The target is 6-pyruvoyl tetrahydrobiopterin synthase from Ditrysia.

Target sequence: MSSLPIVSIIRRETFSSAHRLHSPFLSDEENKKVYGKCNNPNGHGHNYVVLVTVKGPVDPQTGMVMNITDLKKYIKTAILEPLDHKNLDNDVPYFKTMASTTENVAIYVWDQLQRIMEKPQLLHEVKILETEKNHVVYRGGNTYSRKKPDSSCHRSHVSHEVSSDSD

Starting antibody Fv, numbered sequentially along each chain: VH: QITLKESGPTLVKPTQTLTLTCTFSGFSLTRGLIAVSWIRQPPGKALEWLASILGLDIKSNNPSLKSRLTVTKDTSKNQVVLTMTNMDPVDTATYYCARADPYQLPSFAFDVWGQGTLVTVSS VL: DIQMTQSPSSLSTSVGDRVTITCRASQGINYFLAWYQQKPGKAPKLLIYAAKNLHSGVASRFSGSGSGTDFTFTISSLQPEDVATYFCQQGLGLHLTFGQGTKLEIK

Predicted starting complex, target first:
């Protein structure tokens, strides 16, 4: 119906958090093997960069995809307040049962934004830079499709095929 | 123990402004994601969300009510106030305030409700 | 606004029967769905959050499933105290909507 142009806007913010990579589902020896130096009980910290992308039509009356003041508030509420100057494992309830990997931080941030946005469909991407070189991108909704080996066979084989049609 | 209670007039004439106060205890509305929301239910009908206010002044009103709604908070008194202008008999309903804690429940779900207050709008 | 359509609108069944209520969203809401029980003259009571998770203190005969647009609420064995109206609610974003409700009665 509408012929309005589609534009992405991106807001960059930073926050600092301490954490330890430790899974409550693994033994102490397994944690040490899996996470190595990141399993140090004293923890370690990162200065994270988060990039939030919203994407949508430009409103012809306002000229905006989203009011930047609202985007600032969403980021402050969903990301900065719960995470900045926090220990992810001790101060953030979500990470008491989830390892605080950068992947899981991105999923957490996405879900928190989704809950509080007036138009959650405008959220396009969360990108987190754990370091200048280590980045994680999450776009929500996508699932990894696996072959269904158990539905076609009684053996315990698991399909190694990666889905080519994931959203 | 977390509680919420609605207070305000129970009878309002058409065109008047309704002001309802939600007084709560056992939590504070200072953490960014904690929400207090107003929800109404006309007799025998479905629940209708009206407005929400979060700890960092993120606010949202039901767009179908066309800016008739104002929600504010006073965190020092543990109160949230709903103002609804230009009342009409169709607005007769039980009005609830309710709390959501997205930090604990990974969805926007209301785990604690007030008992509700019936507001009748009649000429 | 995301519309929530419940089915059926009313249901009459016997104690001990399995009860199934469905809720369909007009667009994808991931897992951001809650189920409530409401008895006459009372405020709603949260039963299930995030589509599948039982709220604290809720009996294990209640369950939920689904994601995306199609959700199911089940009472595995109906008890007399379960006579109530049940509502689904989507919580994607701040524009919250409720289903119209399902009135559950004992035959």

Nothing here is measured; every structure and every effect on binding is a prediction.

In the light Y31H + G93Q mutant, the predicted hold on the target is weaker. Light Y31 lies against target D111 and hydrogen-bonds to it, whereas the shorter histidine finds no lasting partner. At light 93, glutamine trades glycine's main-chain hydrogen bond with target Q114 for contact with P120. Both hydrogen bonds to target E118 also disappear, and the starting design remains the incumbent.

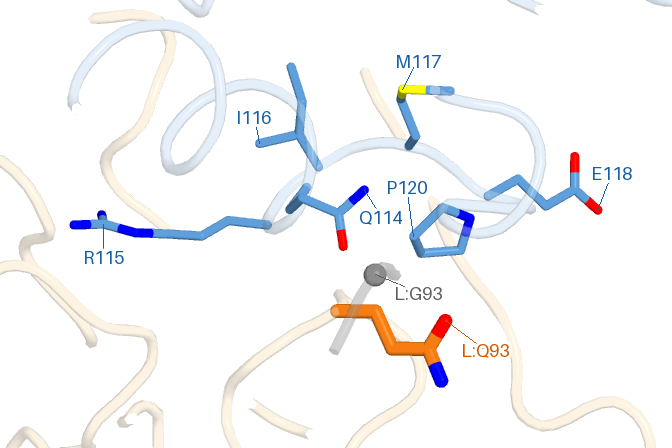
Light G93Q, with the old residue in gray, the new one in orange, and target Q114 to E118 and P120 in blue. Dashes in these pictures mark polar contacts in a single prediction; the description keeps to bonds found in a majority of the models.

Modelling estimates that heavy L56N + heavy F108E + light F32E greatly diminishes binding. In the incumbent, heavy L56 covers target K76, T77 and E81, light F32 rests on target Q114 and R115, and heavy F108 grazes that arginine. The mutant cannot be placed reliably, so the loss of three nonpolar side chains is only a likely cause.

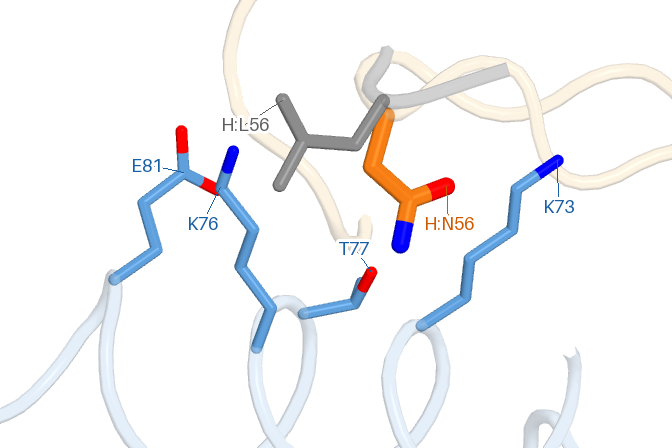
Heavy L56N, overlaid on the incumbent's pose beside target K73, K76, T77 and E81.

Predicted affinity after heavy L56Y + light F32N + light G93D is sharply reduced. No dependable binding mode emerges. The substitutions alter two of the same packing residues and the glycine bonded to target Q114, and any of them could be responsible.

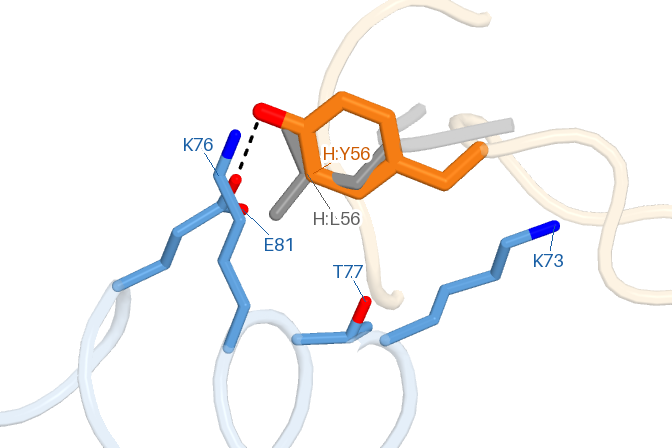
Heavy L56Y with target K73, K76, T77 and E81.

Assessed by computation, heavy G32F + L54R + D57E falls far short of the incumbent. The heavy G32 backbone normally bonds to target E81, heavy L54 meets target I116, and heavy D57 brushes target K73. The new arrangement is uncertain, but a ring may crowd the glycine site, and arginine seems a poor partner for isoleucine.

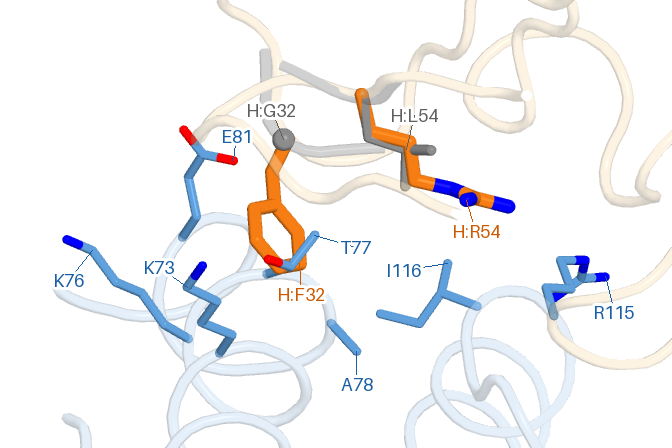
Heavy G32F + L54R, overlaid on the incumbent's pose near target T77, E81 and I116.

In this binder, heavy G32H + heavy N61K + light L94Y is expected to reduce binding severely. Heavy N61 has no regular contact to lose, but light L94 sits on target I116 and pairs backbones with M117. With no trustworthy pose, added bulk there or at heavy 32 is only a suspect.

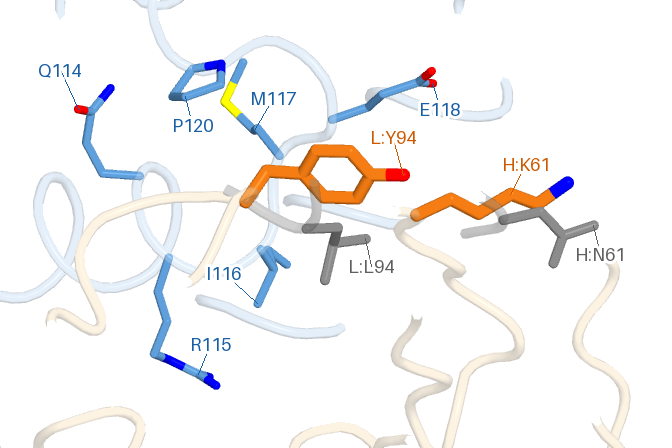
Light L94Y + heavy N61K with target Q114 to E118 and P120.

Relative to the incumbent, heavy Q104E + L105E + S107Q makes a better predicted binder. In this stretch of CDR-H3, position 104 still skims target P93, 107 still skims target R115, and 105 has no stable partner before or after. The loop becomes more acidic, but its contacts do not explain the gain. All three substitutions are carried forward.

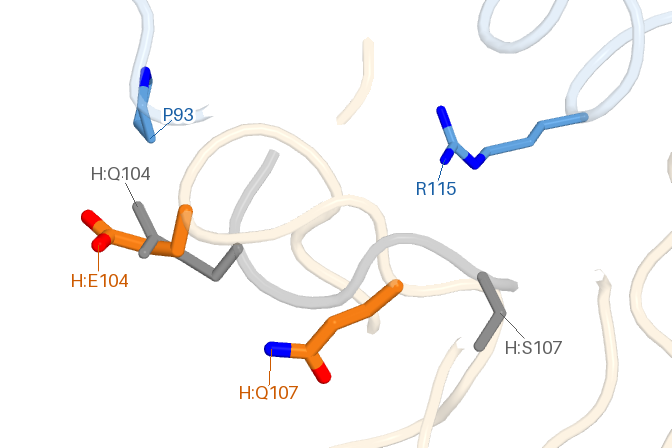
Heavy Q104E + S107Q with target P93 and R115.

In the heavy P102L + heavy Q107S + light K52S mutant, the modelled grip is stronger. Proline at heavy 102 only brushes target Q112 and R115; leucine packs against R115 and bonds to it through the backbone. Removing the proline ring may let the loop settle closer, and heavy E104 now rests on target P93, although heavy L33 leaves target I116. The restored heavy S107 stays marginal and light 52 stays unengaged, but no substitution is tested alone. This becomes the incumbent.

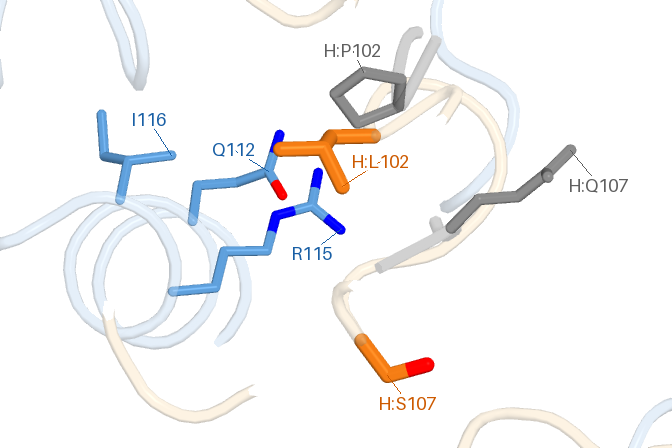
Heavy P102L + Q107S with target Q112, R115 and I116.

The calculation has heavy L33V + I58V diminishing binding substantially. Each side chain loses one carbon and some reach: heavy 33 keeps target T77 but loses P82, while heavy 58 keeps target K73 and Y74 but loses T77. A new salt bridge from heavy R31 to target E81 apparently cannot offset the thinner cover over this helix.

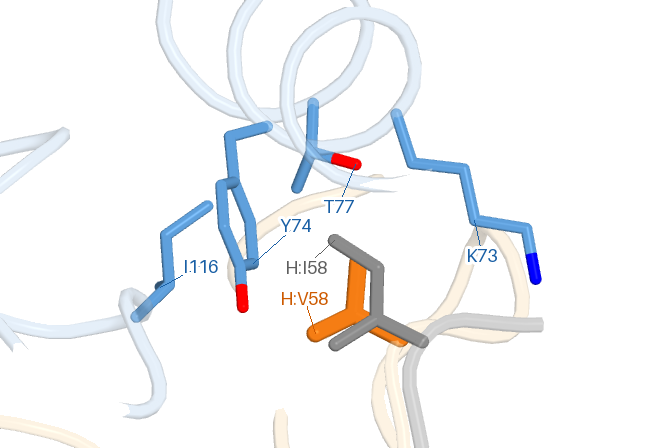
Heavy I58V with target K73, Y74, T77 and I116.

Computed affinity after heavy E104Q + F108Y is improved. The restored glutamine stays on target P93. Where phenylalanine merely grazes target R115, tyrosine lies against it and hydrogen-bonds to its backbone, plausibly through the added hydroxyl. Heavy E105 also gains a salt bridge to target R146, and heavy L33 and P106 reach target Q112, while heavy L54 leaves target I116 and light Y31 leaves target D111. The pair shares the credit and passes into the incumbent.

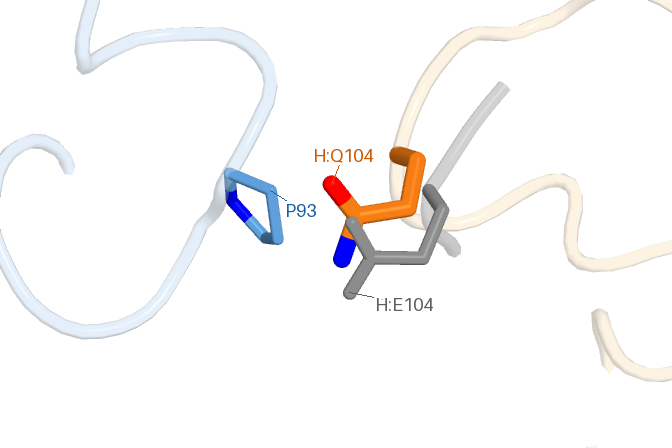
Heavy E104Q with target P93.

On assessment, light L54W + L94F is predicted to underperform the incumbent. Tryptophan gains only a glancing touch on target K148 from a previously idle position. Phenylalanine exchanges leucine's packing on target I116 for faint contacts along R115 to E118, suggesting that shape matters here as well as hydrophobicity.

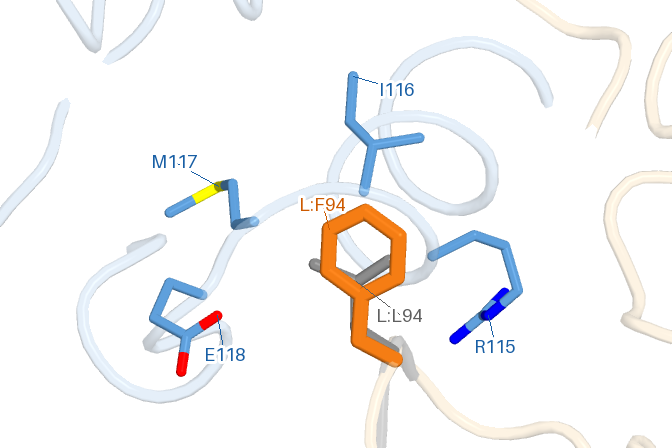
Light L94F with target R115, I116, M117 and E118.

In this Fv, heavy R31Y + S60P + L102T greatly reduces predicted binding. Heavy 31 stays at the fringe of target E81, and threonine preserves the backbone bond that heavy 102 now makes to target Q112 while adding packing on R115. Proline, lacking serine's hydroxyl and amide hydrogen, loses the bond to target E118. That may be the main cost, although heavy Y103 also loses its bond to target E81, and heavy L56 and I58 shed some packing.

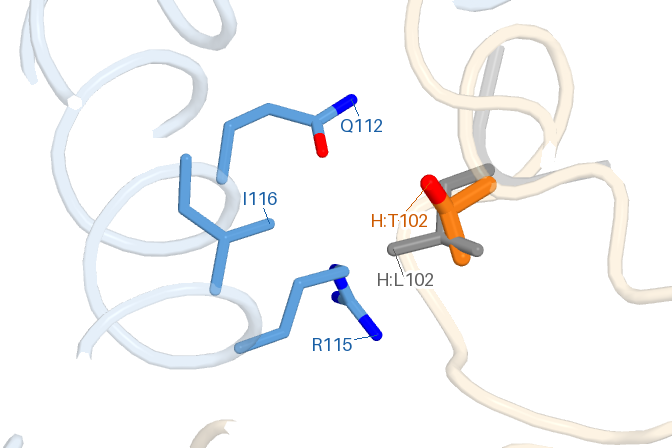
Heavy L102T with target Q112, R115 and I116.

Against the incumbent, heavy L33W + light Y31I + light S52T gives a much poorer binder in the model. Heavy L33 spans target T77, P82 and Q112, but tryptophan retains only P82, perhaps because it is too large to sit among them. Light Y31 now lies along target T143 to S145, and isoleucine gives this up entirely. Light 52 also loses its faint contact with target S145 and K147.

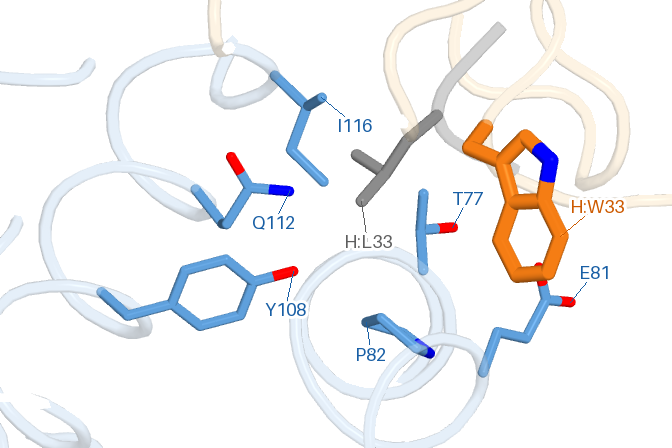
Heavy L33W with target T77, E81, P82, Y108, Q112 and I116.

In the heavy I58R + heavy K59R + light F32Y mutant, the expected hold is far weaker. The pose shifts, and arginine at heavy 58 abandons target K73, Y74 and T77, keeping I116 and bonding to the M117 backbone. Heavy 59 drifts from target E118, while light Y32 keeps target R115 and swaps T143 for a hydrogen bond to D111. The new polar contacts seem a poor exchange for the original packing.

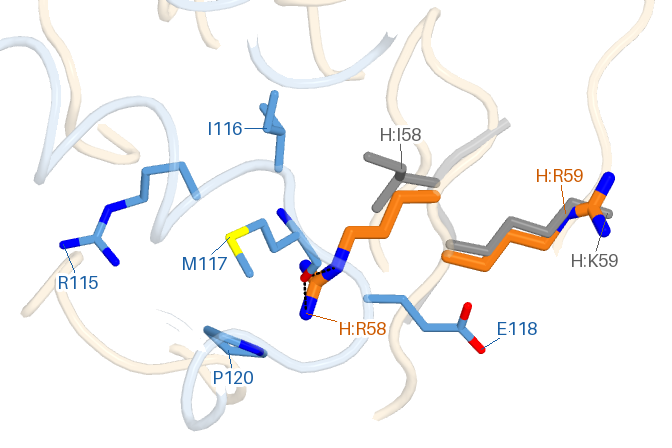
Heavy I58R + K59R near target R115 to E118 and P120, with the incumbent overlaid on the mutant's pose.

By the model's estimate, light Y31M + L92D + L94D drastically diminishes binding. It replaces the ring along target T143 to S145, a leucine whose backbone bonds to target R115, and the leucine on target I116. No convincing complex results, though burying carboxylates beside that isoleucine would probably be costly.

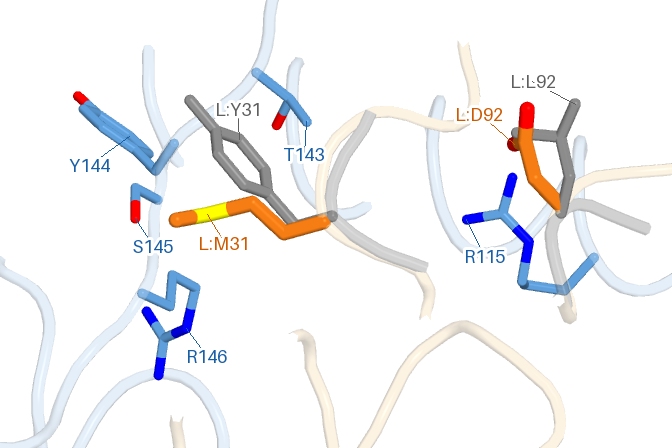
Light Y31M + L92D, overlaid on the incumbent's pose beside target R115 and T143 to R146.

Predicted affinity after heavy E105P + heavy P106E + light S52K is reduced. Heavy 105 exchanges its salt bridge with target R146 for packing on Y94. Heavy P106 nestles among target Y94, D111 and Q112 with a backbone bond to R115, whereas glutamate scarcely reaches R115. Light 52 loses its weak contacts, and heavy Y108 its hydrogen bond. The order of the acid and the proline appears to matter, and the incumbent stands.

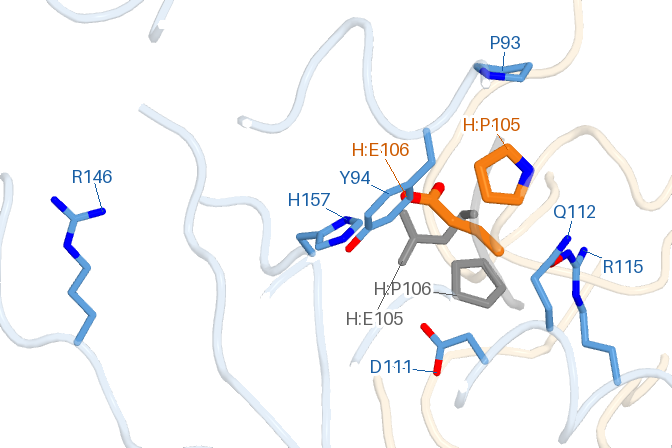
Heavy E105P + P106E with target Y94, D111, Q112, R115 and R146.

The best design overall is heavy P102L + heavy L105E + heavy F108Y + light K52S, with heavy 104 and 107 back at their original residues. It is predicted to bind far better than the start.

Final sequence: VH: QITLKESGPTLVKPTQTLTLTCTFSGFSLTRGLIAVSWIRQPPGKALEWLASILGLDIKSNNPSLKSRLTVTKDTSKNQVVLTMTNMDPVDTATYYCARADLYQEPSYAFDVWGQGTLVTVSS VL: DIQMTQSPSSLSTSVGDRVTITCRASQGINYFLAWYQQKPGKAPKLLIYAASNLHSGVASRFSGSGSGTDFTFTISSLQPEDVATYFCQQGLGLHLTFGQGTKLEIK

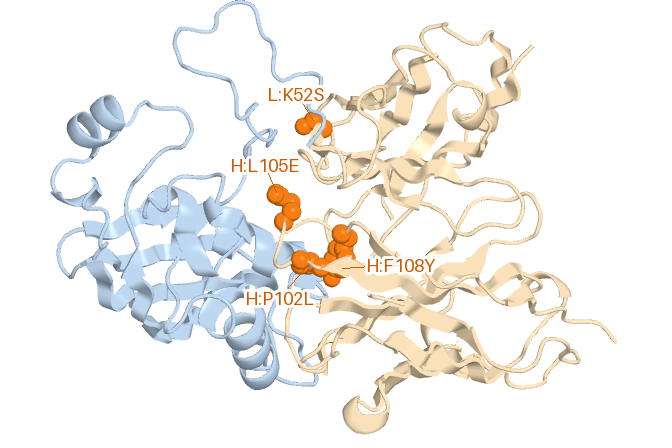
The final complex, with the target in pale blue, the binder in pale orange and the side chains that differ from the start as orange spheres.

The predictions favor a CDR-H3 fitted around target Q112 and R115: leucine at heavy 102, glutamate at heavy 105 facing target R146, proline at heavy 106, and tyrosine at heavy 108 to pack and hydrogen-bond at once. Target K73 to P82 and I116 appear to want medium-sized aliphatic partners, supplied by heavy L33, L56 and I58 and light L94. Heavy Y103 bonds to target E81, heavy S60 and light H95 bond to target E118, and the rings of light Y31 and F32 together cover target T143 to S145 and R115.

The models disfavor shrinking those aliphatic residues or making them aromatic or polar, replacing the two light-chain rings, putting proline at heavy 60, and adding side chains at heavy G32 or light G93. Because every mutant combines substitutions, each preference at a single position remains an inference.